# Designing a minibinder for mannose-6-phosphate isomerase

The target is a bacterial mannose-6-phosphate isomerase: MKVITIQQKLELFSDVWSPKIIAELNNSYVKLAKMKGEYVWHQHDDEDEMFLVLSGNLKIELQDQVLQLTAGQLVVIPKGVQHRPVAVEEVTAILVELKSTLSTGNAVDTKDKNTTHGTWI

The starting minibinder is: MTLTEKVSARYKRSNRRFERKFGGKKLPRETRLLVKYIKSNYDVMLRLQAELEEAEANYDGSPESEQEIINLENMLAGAYVYLGKYLDRQEALV

Predicted structure:
Amino acid sequence: MKVITIQQKLELFSDVWSPKIIAELNNSYVKLAKMKGEYVWHQHDDEDEMFLVLSGNLKIELQDQVLQLTAGQLVVIPKGVQHRPVAVEEVTAILVELKSTLSTGNAVDTKDKNTTHGTWI
Amino acid sequence: MTLTEKVSARYKRSNRRFERKFGGKKLPRETRLLVKYIKSNYDVMLRLQAELEEAEANYDGSPESEQEIINLENMLAGAYVYLGKYLDRQEALV
Repeated sequence: MKVITIQQKLELFSDVWSPKIIAELNNSYVKLAKMKGEYVWHQHDDEDEMFLVLSGNLKIELQDQVLQLTAGQLVVIPKGVQHRPVAVEEVTAILVELKSTLSTGNAVDTKDKNTTHGTWI
Repeated sequence: MTLTEKVSARYKRSNRRFERKFGGKKLPRETRLLVKYIKSNYDVMLRLQAELEEAEANYDGSPESEQEIINLENMLAGAYVYLGKYLDRQEALV
């Protein structure tokens, strides 16, 4: 059991769209991410996903609306909801999502070595 | 032939068949959203492929350079998955 200092963890990486695992909570990872630009439209079939913005302005495009989050705000995207995160300038955020090794690997050819779960930092 | 090139060929073929069947017709809302998601994800895939090629060209053997390549490969794999799922849906309409 360790106290996590977010600013210290943020200094350990600079890559965007690559959430880093900083803690576990039951069957979920707590992840720290940097985001800039647009990601793909997607949904998570089996899991809700939380975004808690630490700095910057995050847009999450949905089918019928755009969510806008600033520092100190969070949203939970329910499973099955199509969304696309967009950050004009760099955003830092906490993400919480289930530990899953099968959803990415099963959706990508299992012979493909490009399966990912995130890196512990 | 890279996977990005294979997916690009599929994207272009899928769009051509879709336009042939539905061009000029008013589309249901869900179909218009599907077309939007496909275009958006295709553009992201192309950008990620270009970034990966640049990272590979600039590779210097450092752990940081290696991690950048791994991250870009992972992001590109995600783009293939989600674009592929939407293309499956578009092709089922034709």

Every structure and every change in binding here is computed, not measured.

## Helix contacts around the target's Trp41

The first candidate combines p.Ala79Lys and p.Tyr86Ile. The binder's Ala79 grazes the target's Val40, while Tyr86 rests against the target's Trp41 and hydrogen-bonds to its Gln82. Should we expect a boost in binding?

Result: No, expect a steep decline from the starting design, which remains the current lead. No reliable pose emerges. Lysine may be too long for a spot that suits alanine.

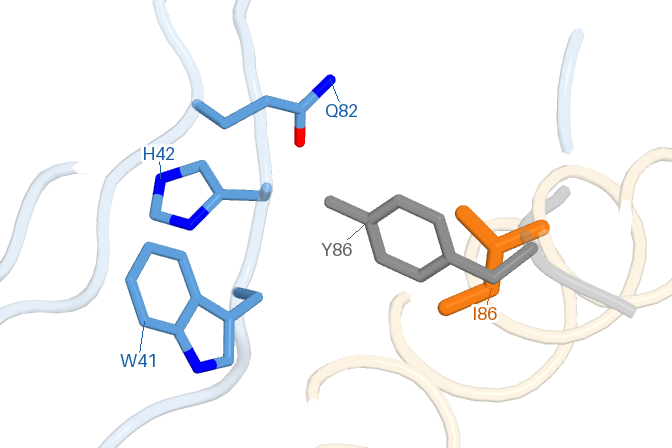
p.Tyr86Ile overlaid on the earlier pose near Trp41, His42 and Gln82, with the old side chain gray, the new one orange and target residues blue. These views use one predicted model apiece and draw its polar contacts as dashes; only those that persist from model to model count as bonds in the text.

The binder's Asn41 touches the target's Val40 and hydrogen-bonds to its Trp41 backbone; Val81 meets the target's Ala107. Is a candidate with p.Asn41Tyr and p.Val81Ser a poorer predicted binder?

Result: Yes, far poorer. Its placement is uncertain, but a bulky ring probably cannot reproduce asparagine's backbone bond.

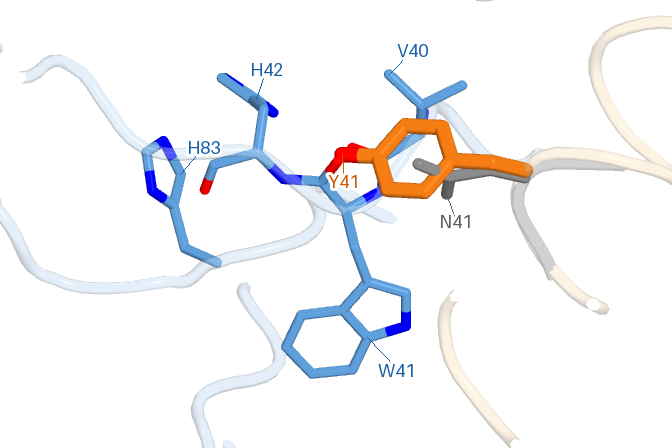
p.Asn41Tyr overlaid on the earlier pose near the target's Val40, Trp41 and His42.

Next come p.Arg29Leu, p.Asn71Asp, p.Glu73Pro and p.Ala77Phe. Arg29 forms a salt bridge with the target's Asp64, Asn71 bonds to its Val16 backbone, and the other two lack lasting contacts. Do these make a better predicted binder?

Result: No, a worse one. Asp71 keeps the bond and Phe77 reaches the target's Thr104 and Ala107, but the salt bridge disappears. Proline may also distort the third helix.

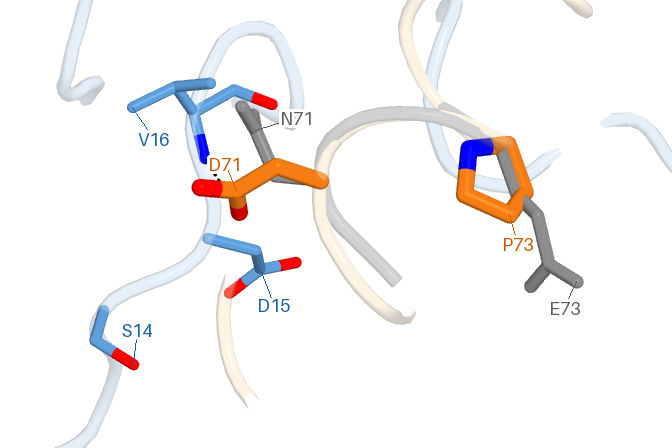
p.Asn71Asp and p.Glu73Pro near the target's Ser14, Asp15 and Val16, with the old binder overlaid on the new pose.

Another candidate carries p.Leu33Phe, p.Ala77Glu, p.Tyr82His and p.Arg89Lys. Leu33 meets the target's Gln63, Tyr82 its Val40 and His42, and Arg89 just reaches its Gln82; Ala77 is unengaged. Should we expect stronger binding?

Result: Yes, a boost is likely, and all four replacements enter the current lead. The partners hardly change. Phe33 or His82 may fit more snugly, but neither is tested alone.

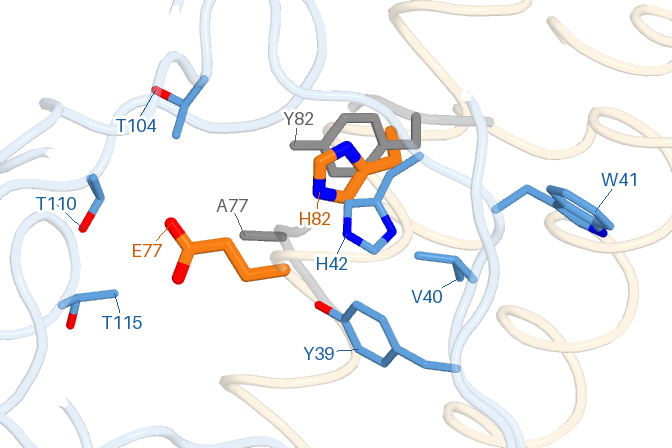
p.Tyr82His and p.Ala77Glu near the target's Val40, His42 and Thr104.

## The edges, from the target's Gln63 to its Trp17

Glu30 hydrogen-bonds to the target's Gln63, which Phe33 also touches, while Glu77 and Asp88 have no regular partner. Do p.Glu30Ala, p.Phe33Leu, p.Glu77Met and p.Asp88Phe weaken predicted binding?

Result: Yes, greatly. The Gln63 bond vanishes, as does the bond from the binder's Arg47 to the target's Glu38 backbone. The new greasy side chains at 77 and 88 find nothing to compensate.

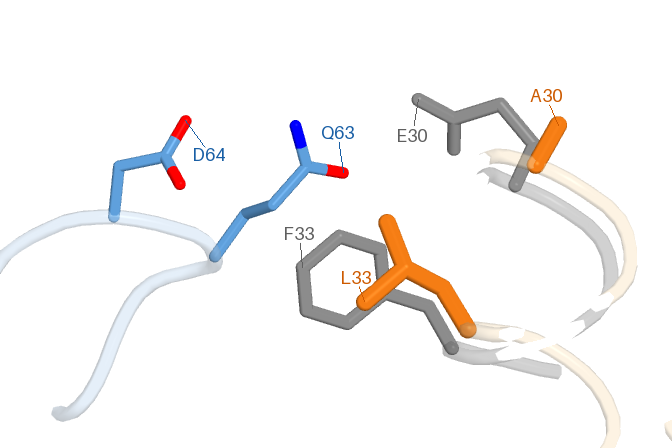
p.Phe33Leu and p.Glu30Ala beside the target's Gln63 and Asp64.

Now take p.Arg29His, p.Val44Ala, p.Met75Glu and p.Glu77Gln. Arg29 pairs with the target's Asp64, Val44 covers its Val40, Met75 leans on its Trp17, and Glu77 is free. Is this a better binder in the prediction?

Result: No, a much worse one, without a trustworthy pose. Shrinking one nonpolar contact and charging another probably hurts, as may losing arginine.

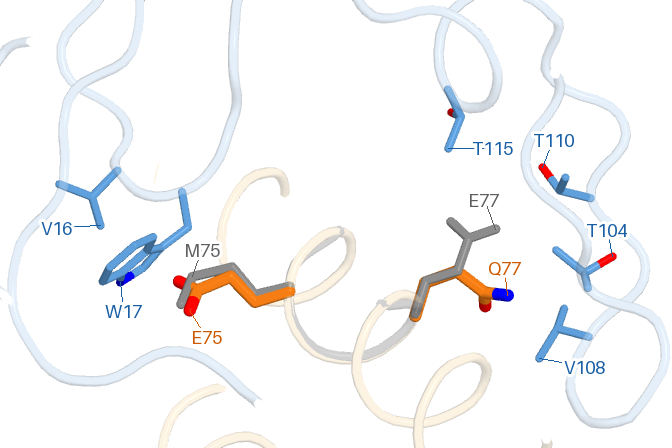
p.Met75Glu and p.Glu77Gln overlaid on the earlier pose near the target's Val16, Trp17 and Thr104.

## Side chains facing the target's Trp41 and His42

Tyr86 lies against the target's Trp41, His42 and Gln82, hydrogen-bonding to the last two. Should we expect p.Tyr86Gln to help binding?

Result: No, expect little change, so the current lead keeps tyrosine. Gln86 bonds to the target's Trp41 backbone and the binder repositions. New contacts with the target's Ser14 and Asp15 may offset bonds lost at its Gln63 and Glu38.

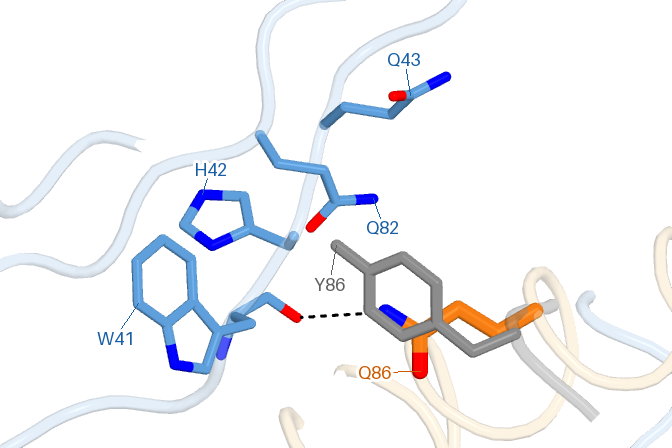
p.Tyr86Gln among the target's Trp41, His42, Gln43 and Gln82.

Tyr37 touches the target's Trp41 and Gln82 and bonds to its Gln63; Ala79 skims its Val40. Is the candidate with p.Tyr37Arg and p.Ala79Ile a poorer predicted binder?

Result: Yes, by far, and its pose is unreliable. Both larger residues tried at 79 accompany steep declines, suggesting limited room, though neither is isolated.

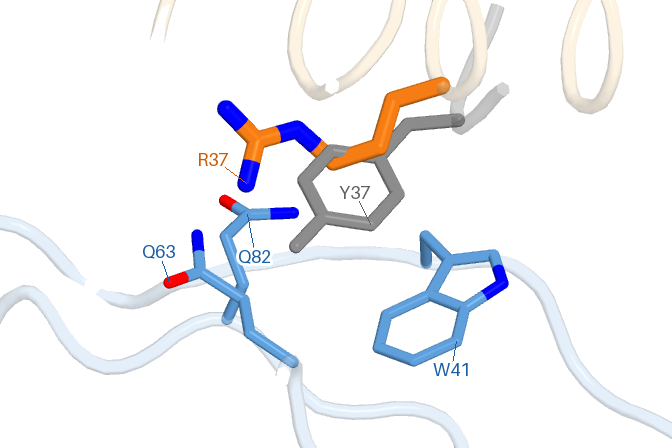
p.Tyr37Arg near the target's Trp41, Gln63 and Gln82.

Glu77 has no lasting partner on the target. Does p.Glu77Asp improve predicted binding?

Result: No, it is about the same, and glutamate stays. Aspartate keeps the charge and is equally unengaged.

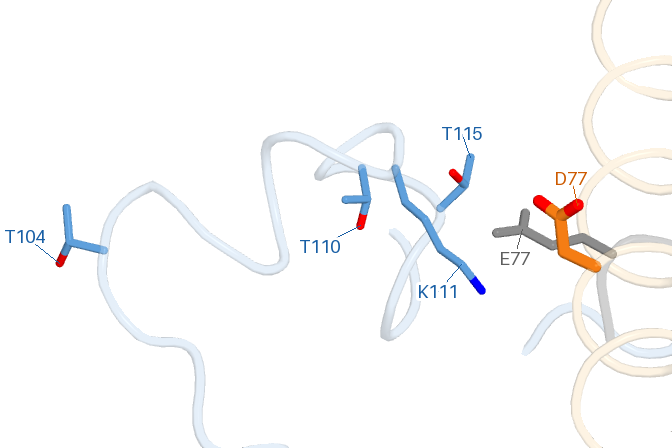
p.Glu77Asp near the target's Thr104, Thr110 and Lys111.

Phe33 contacts the target's Gln63, and His82 its Val40 and His42. Should we expect a boost from p.Phe33Ile with p.His82Tyr?

Result: No, expect a large decline. Tyr82 adds contacts with the target's Thr104 and Gly105, while Tyr86 loses the side contact with its His42. Extra contacts need not mean a better fit, and the earlier pairing of Phe33 and His82 appears preferable.

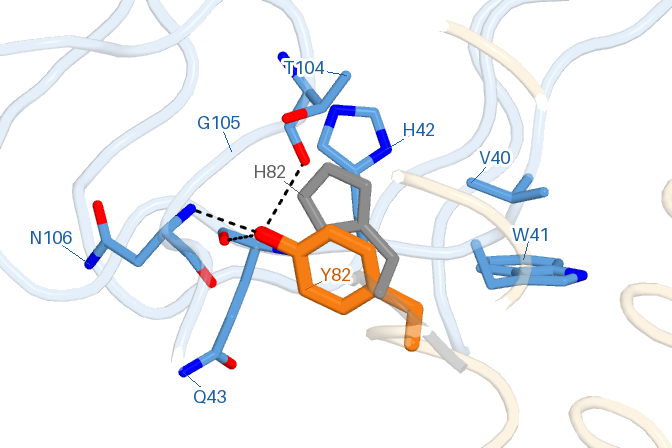
p.His82Tyr near the target's Val40, His42, Thr104 and Gly105.

## Along the target's Asp15 and Glu38 loops

This candidate has p.Leu3Ile, p.Arg29His, p.Met75Trp and p.Tyr86Phe. Leu3 makes no steady contact, Arg29 pairs with the target's Asp64, Met75 meets its Trp17, and Tyr86 bonds to its His42 and Gln82. Is predicted binding poorer?

Result: Yes, much poorer. Trp75 spreads across the target's Gly37 to Tyr39, but the salt bridge, Tyr86's hydrogen bonds and Arg47's bond to the target's Glu38 all go. Those polar losses may outweigh the added surface.

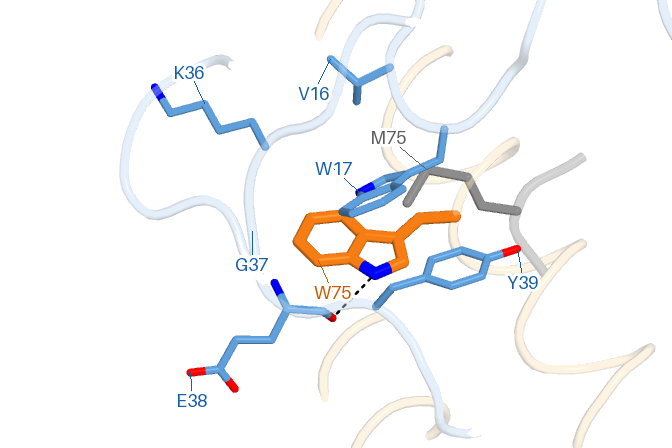
p.Met75Trp near the target's Trp17, Gly37, Glu38 and Tyr39.

Arg47 bonds to the target's Glu38 backbone, and Val81 brushes its Ala107. Do p.Arg47Glu and p.Val81Lys make a better predicted binder?

Result: No, a far worse one that cannot be placed with confidence. A negative charge at 47 plausibly repels the target's Glu38.

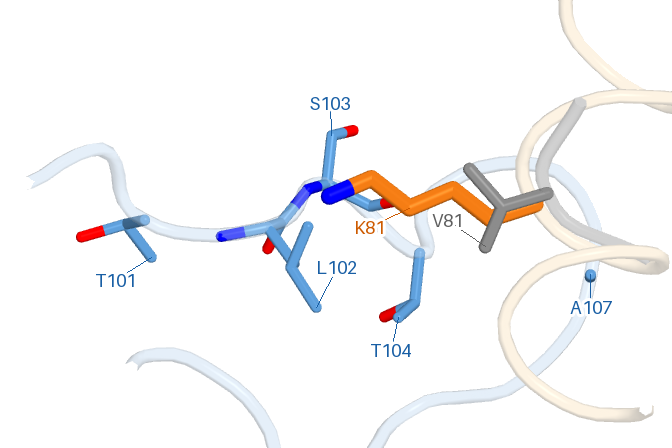
p.Val81Lys overlaid on the earlier pose near the target's Thr104 and Ala107.

Asn71 touches the target's Asp15 and bonds to its Val16 backbone. Should we expect p.Asn71Arg to strengthen binding?

Result: No, expect roughly equal binding, so asparagine stays. Arg71 still touches the target's Asp15 but forms no salt bridge. It drops the backbone bond, which seems dispensable.

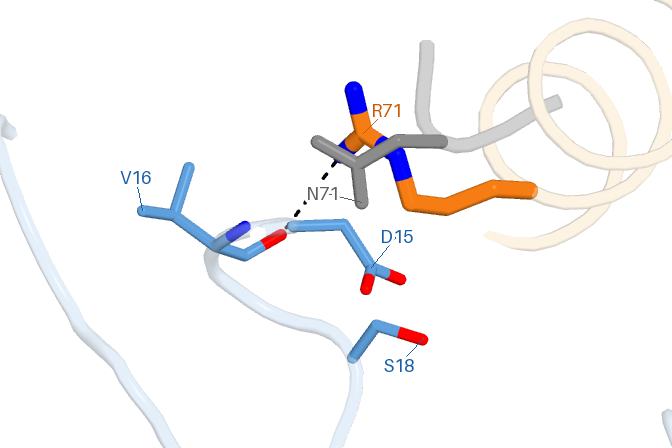
p.Asn71Arg beside the target's Asp15, Val16 and Ser18.

Gly78, in the third helix, only just meets the target's Tyr39. Is the p.Gly78Ala candidate a poorer predicted binder?

Result: No, it is better and becomes the current lead. The contact remains faint. Alanine favors helices more than glycine does, so it may steady the binding surface.

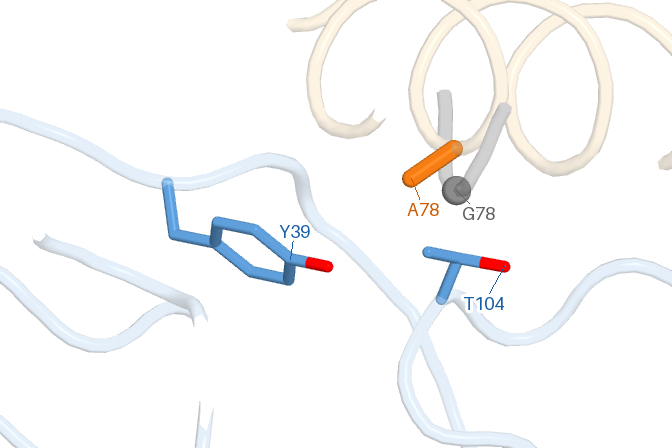
p.Gly78Ala near the target's Tyr39 and Thr104.

Arg29 pairs with the target's Asp64, Phe33 touches its Gln63, Met75 its Trp17, and Lys89 grazes its Gln82. Do p.Arg29Gln, p.Phe33Tyr, p.Met75Ser and p.Lys89Arg improve predicted binding?

Result: No, it falls sharply, with no dependable pose. Losing arginine's charge and methionine's nonpolar reach are both plausible causes.

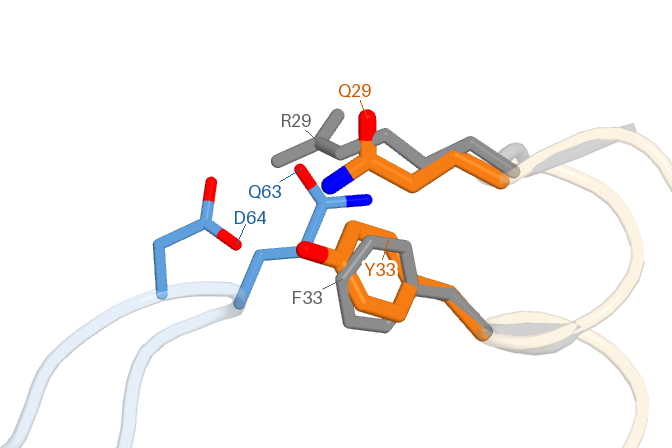
p.Phe33Tyr and p.Arg29Gln overlaid on the earlier pose near the target's Gln63 and Asp64.

Gln67 makes glancing contact with the target's Asp15. Should we expect a boost from p.Gln67His?

Result: No, expect about the same binding, and glutamine stays. His67 gains a hydrogen bond to the target's Asp15, perhaps worth little at an edge where water competes.

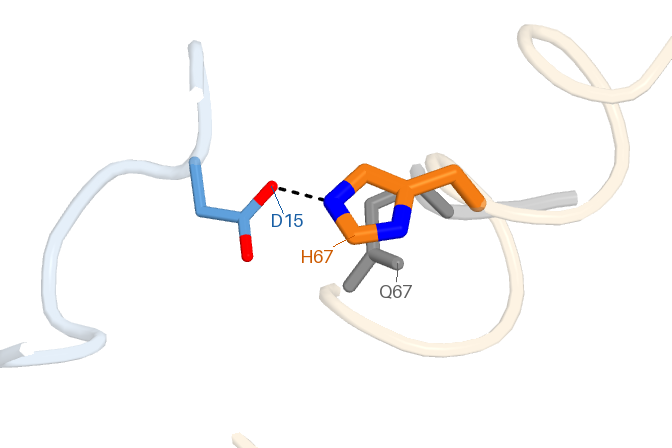
p.Gln67His beside the target's Asp15.

## The second helix against the target's Trp41

Leu3 has no regular target partner, while Tyr37 contacts the target's Trp41, Gln63 and Gln82. Is a candidate with p.Leu3Arg and p.Tyr37Ile a poorer predicted binder?

Result: No, it is better, and both replacements join the current lead. Ile37 keeps only the Trp41 contact, but Phe33 now reaches the target's Trp41 and Gln82. The smaller neighbor may give that ring room, although unengaged Arg3 could contribute indirectly.

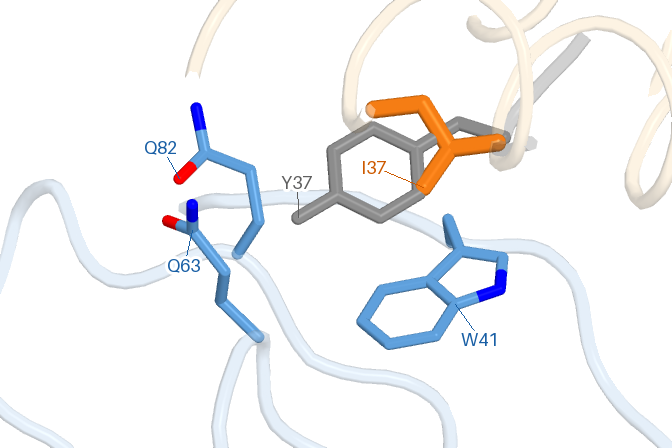
p.Tyr37Ile near the target's Trp41, Gln63 and Gln82.

Phe33 now spans the target's Trp41, Gln63 and Gln82, and Asn41 bonds to its Trp41 backbone. Do p.Phe33Trp and p.Asn41Thr make a better predicted binder?

Result: No, a much worse one. Trp33 misses the target's Gln82, and Thr41 retains only its Val40. Threonine is probably ill-shaped for the backbone bond.

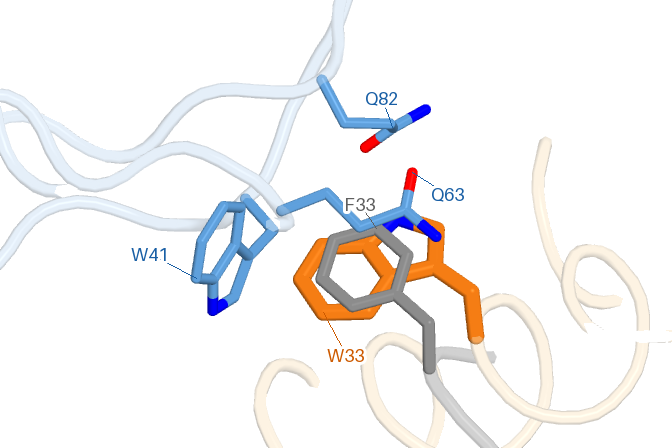
p.Phe33Trp near the target's Trp41, Gln63 and Gln82.

Besides its backbone bond, Asn41 nestles against the target's Val40 and Trp41. Should we expect p.Asn41Val alone to boost binding?

Result: No, expect a large decline. Valine touches both residues but cannot hydrogen-bond, and the binder's Ser40 loses its bond to the target's Arg84. Asparagine's amide appears to be what this site needs.

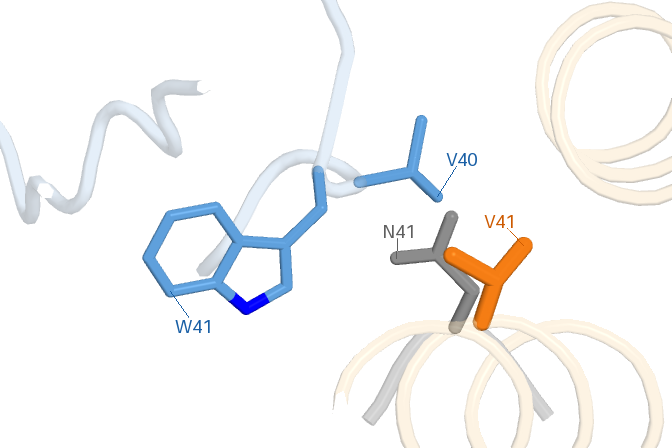
p.Asn41Val beside the target's Val40 and Trp41.

## What this target wants

The best design is the p.Leu3Arg and p.Tyr37Ile candidate, which inherits Phe33, Glu77, Ala78, His82 and Lys89. It has a confidently modelled interface and is predicted to bind far better than the start.

Its sequence is: MTRTEKVSARYKRSNRRFERKFGGKKLPRETRFLVKIIKSNYDVMLRLQAELEEAEANYDGSPESEQEIINLENMLEAAYVHLGKYLDKQEALV

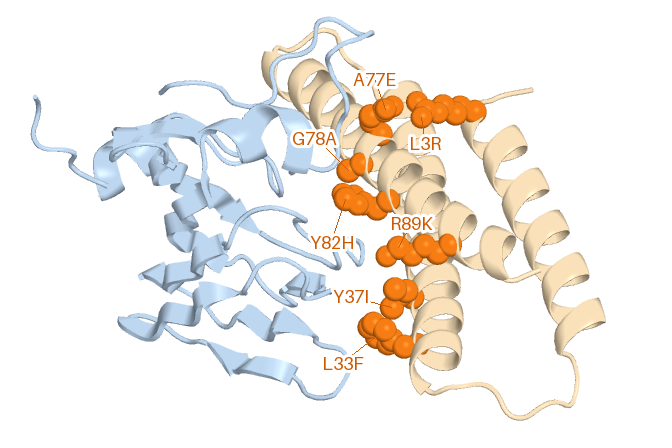
The final complex, with the target pale blue, the binder pale orange and side chains that differ from the start as orange spheres.

The predictions favor a close fit around the target's Val40, Trp41 and His42. On the binder, that means the amide of Asn41, surrounded by nonpolar Phe33, Ile37 and Val44 and the rings of His82 and Tyr86, though glutamine also serves at 86. They favor helix-friendly alanine over glycine at 78.

Around the rim, they favor arginines at 29 and 47 for the target's Asp64 and Glu38, hydrogen bonds from Glu30 and Ser40 to its Gln63 and Arg84, and Met75 against its Trp17. Most of these preferences come from combined replacements or modelled contacts, so they are tentative. Positions 67, 71 and 77 tolerate the single replacements tried.

The predictions argue most clearly against giving up Asn41's backbone bond. They also discourage bulk at 79, a negative charge at 47, and trading established polar bonds for more contact area.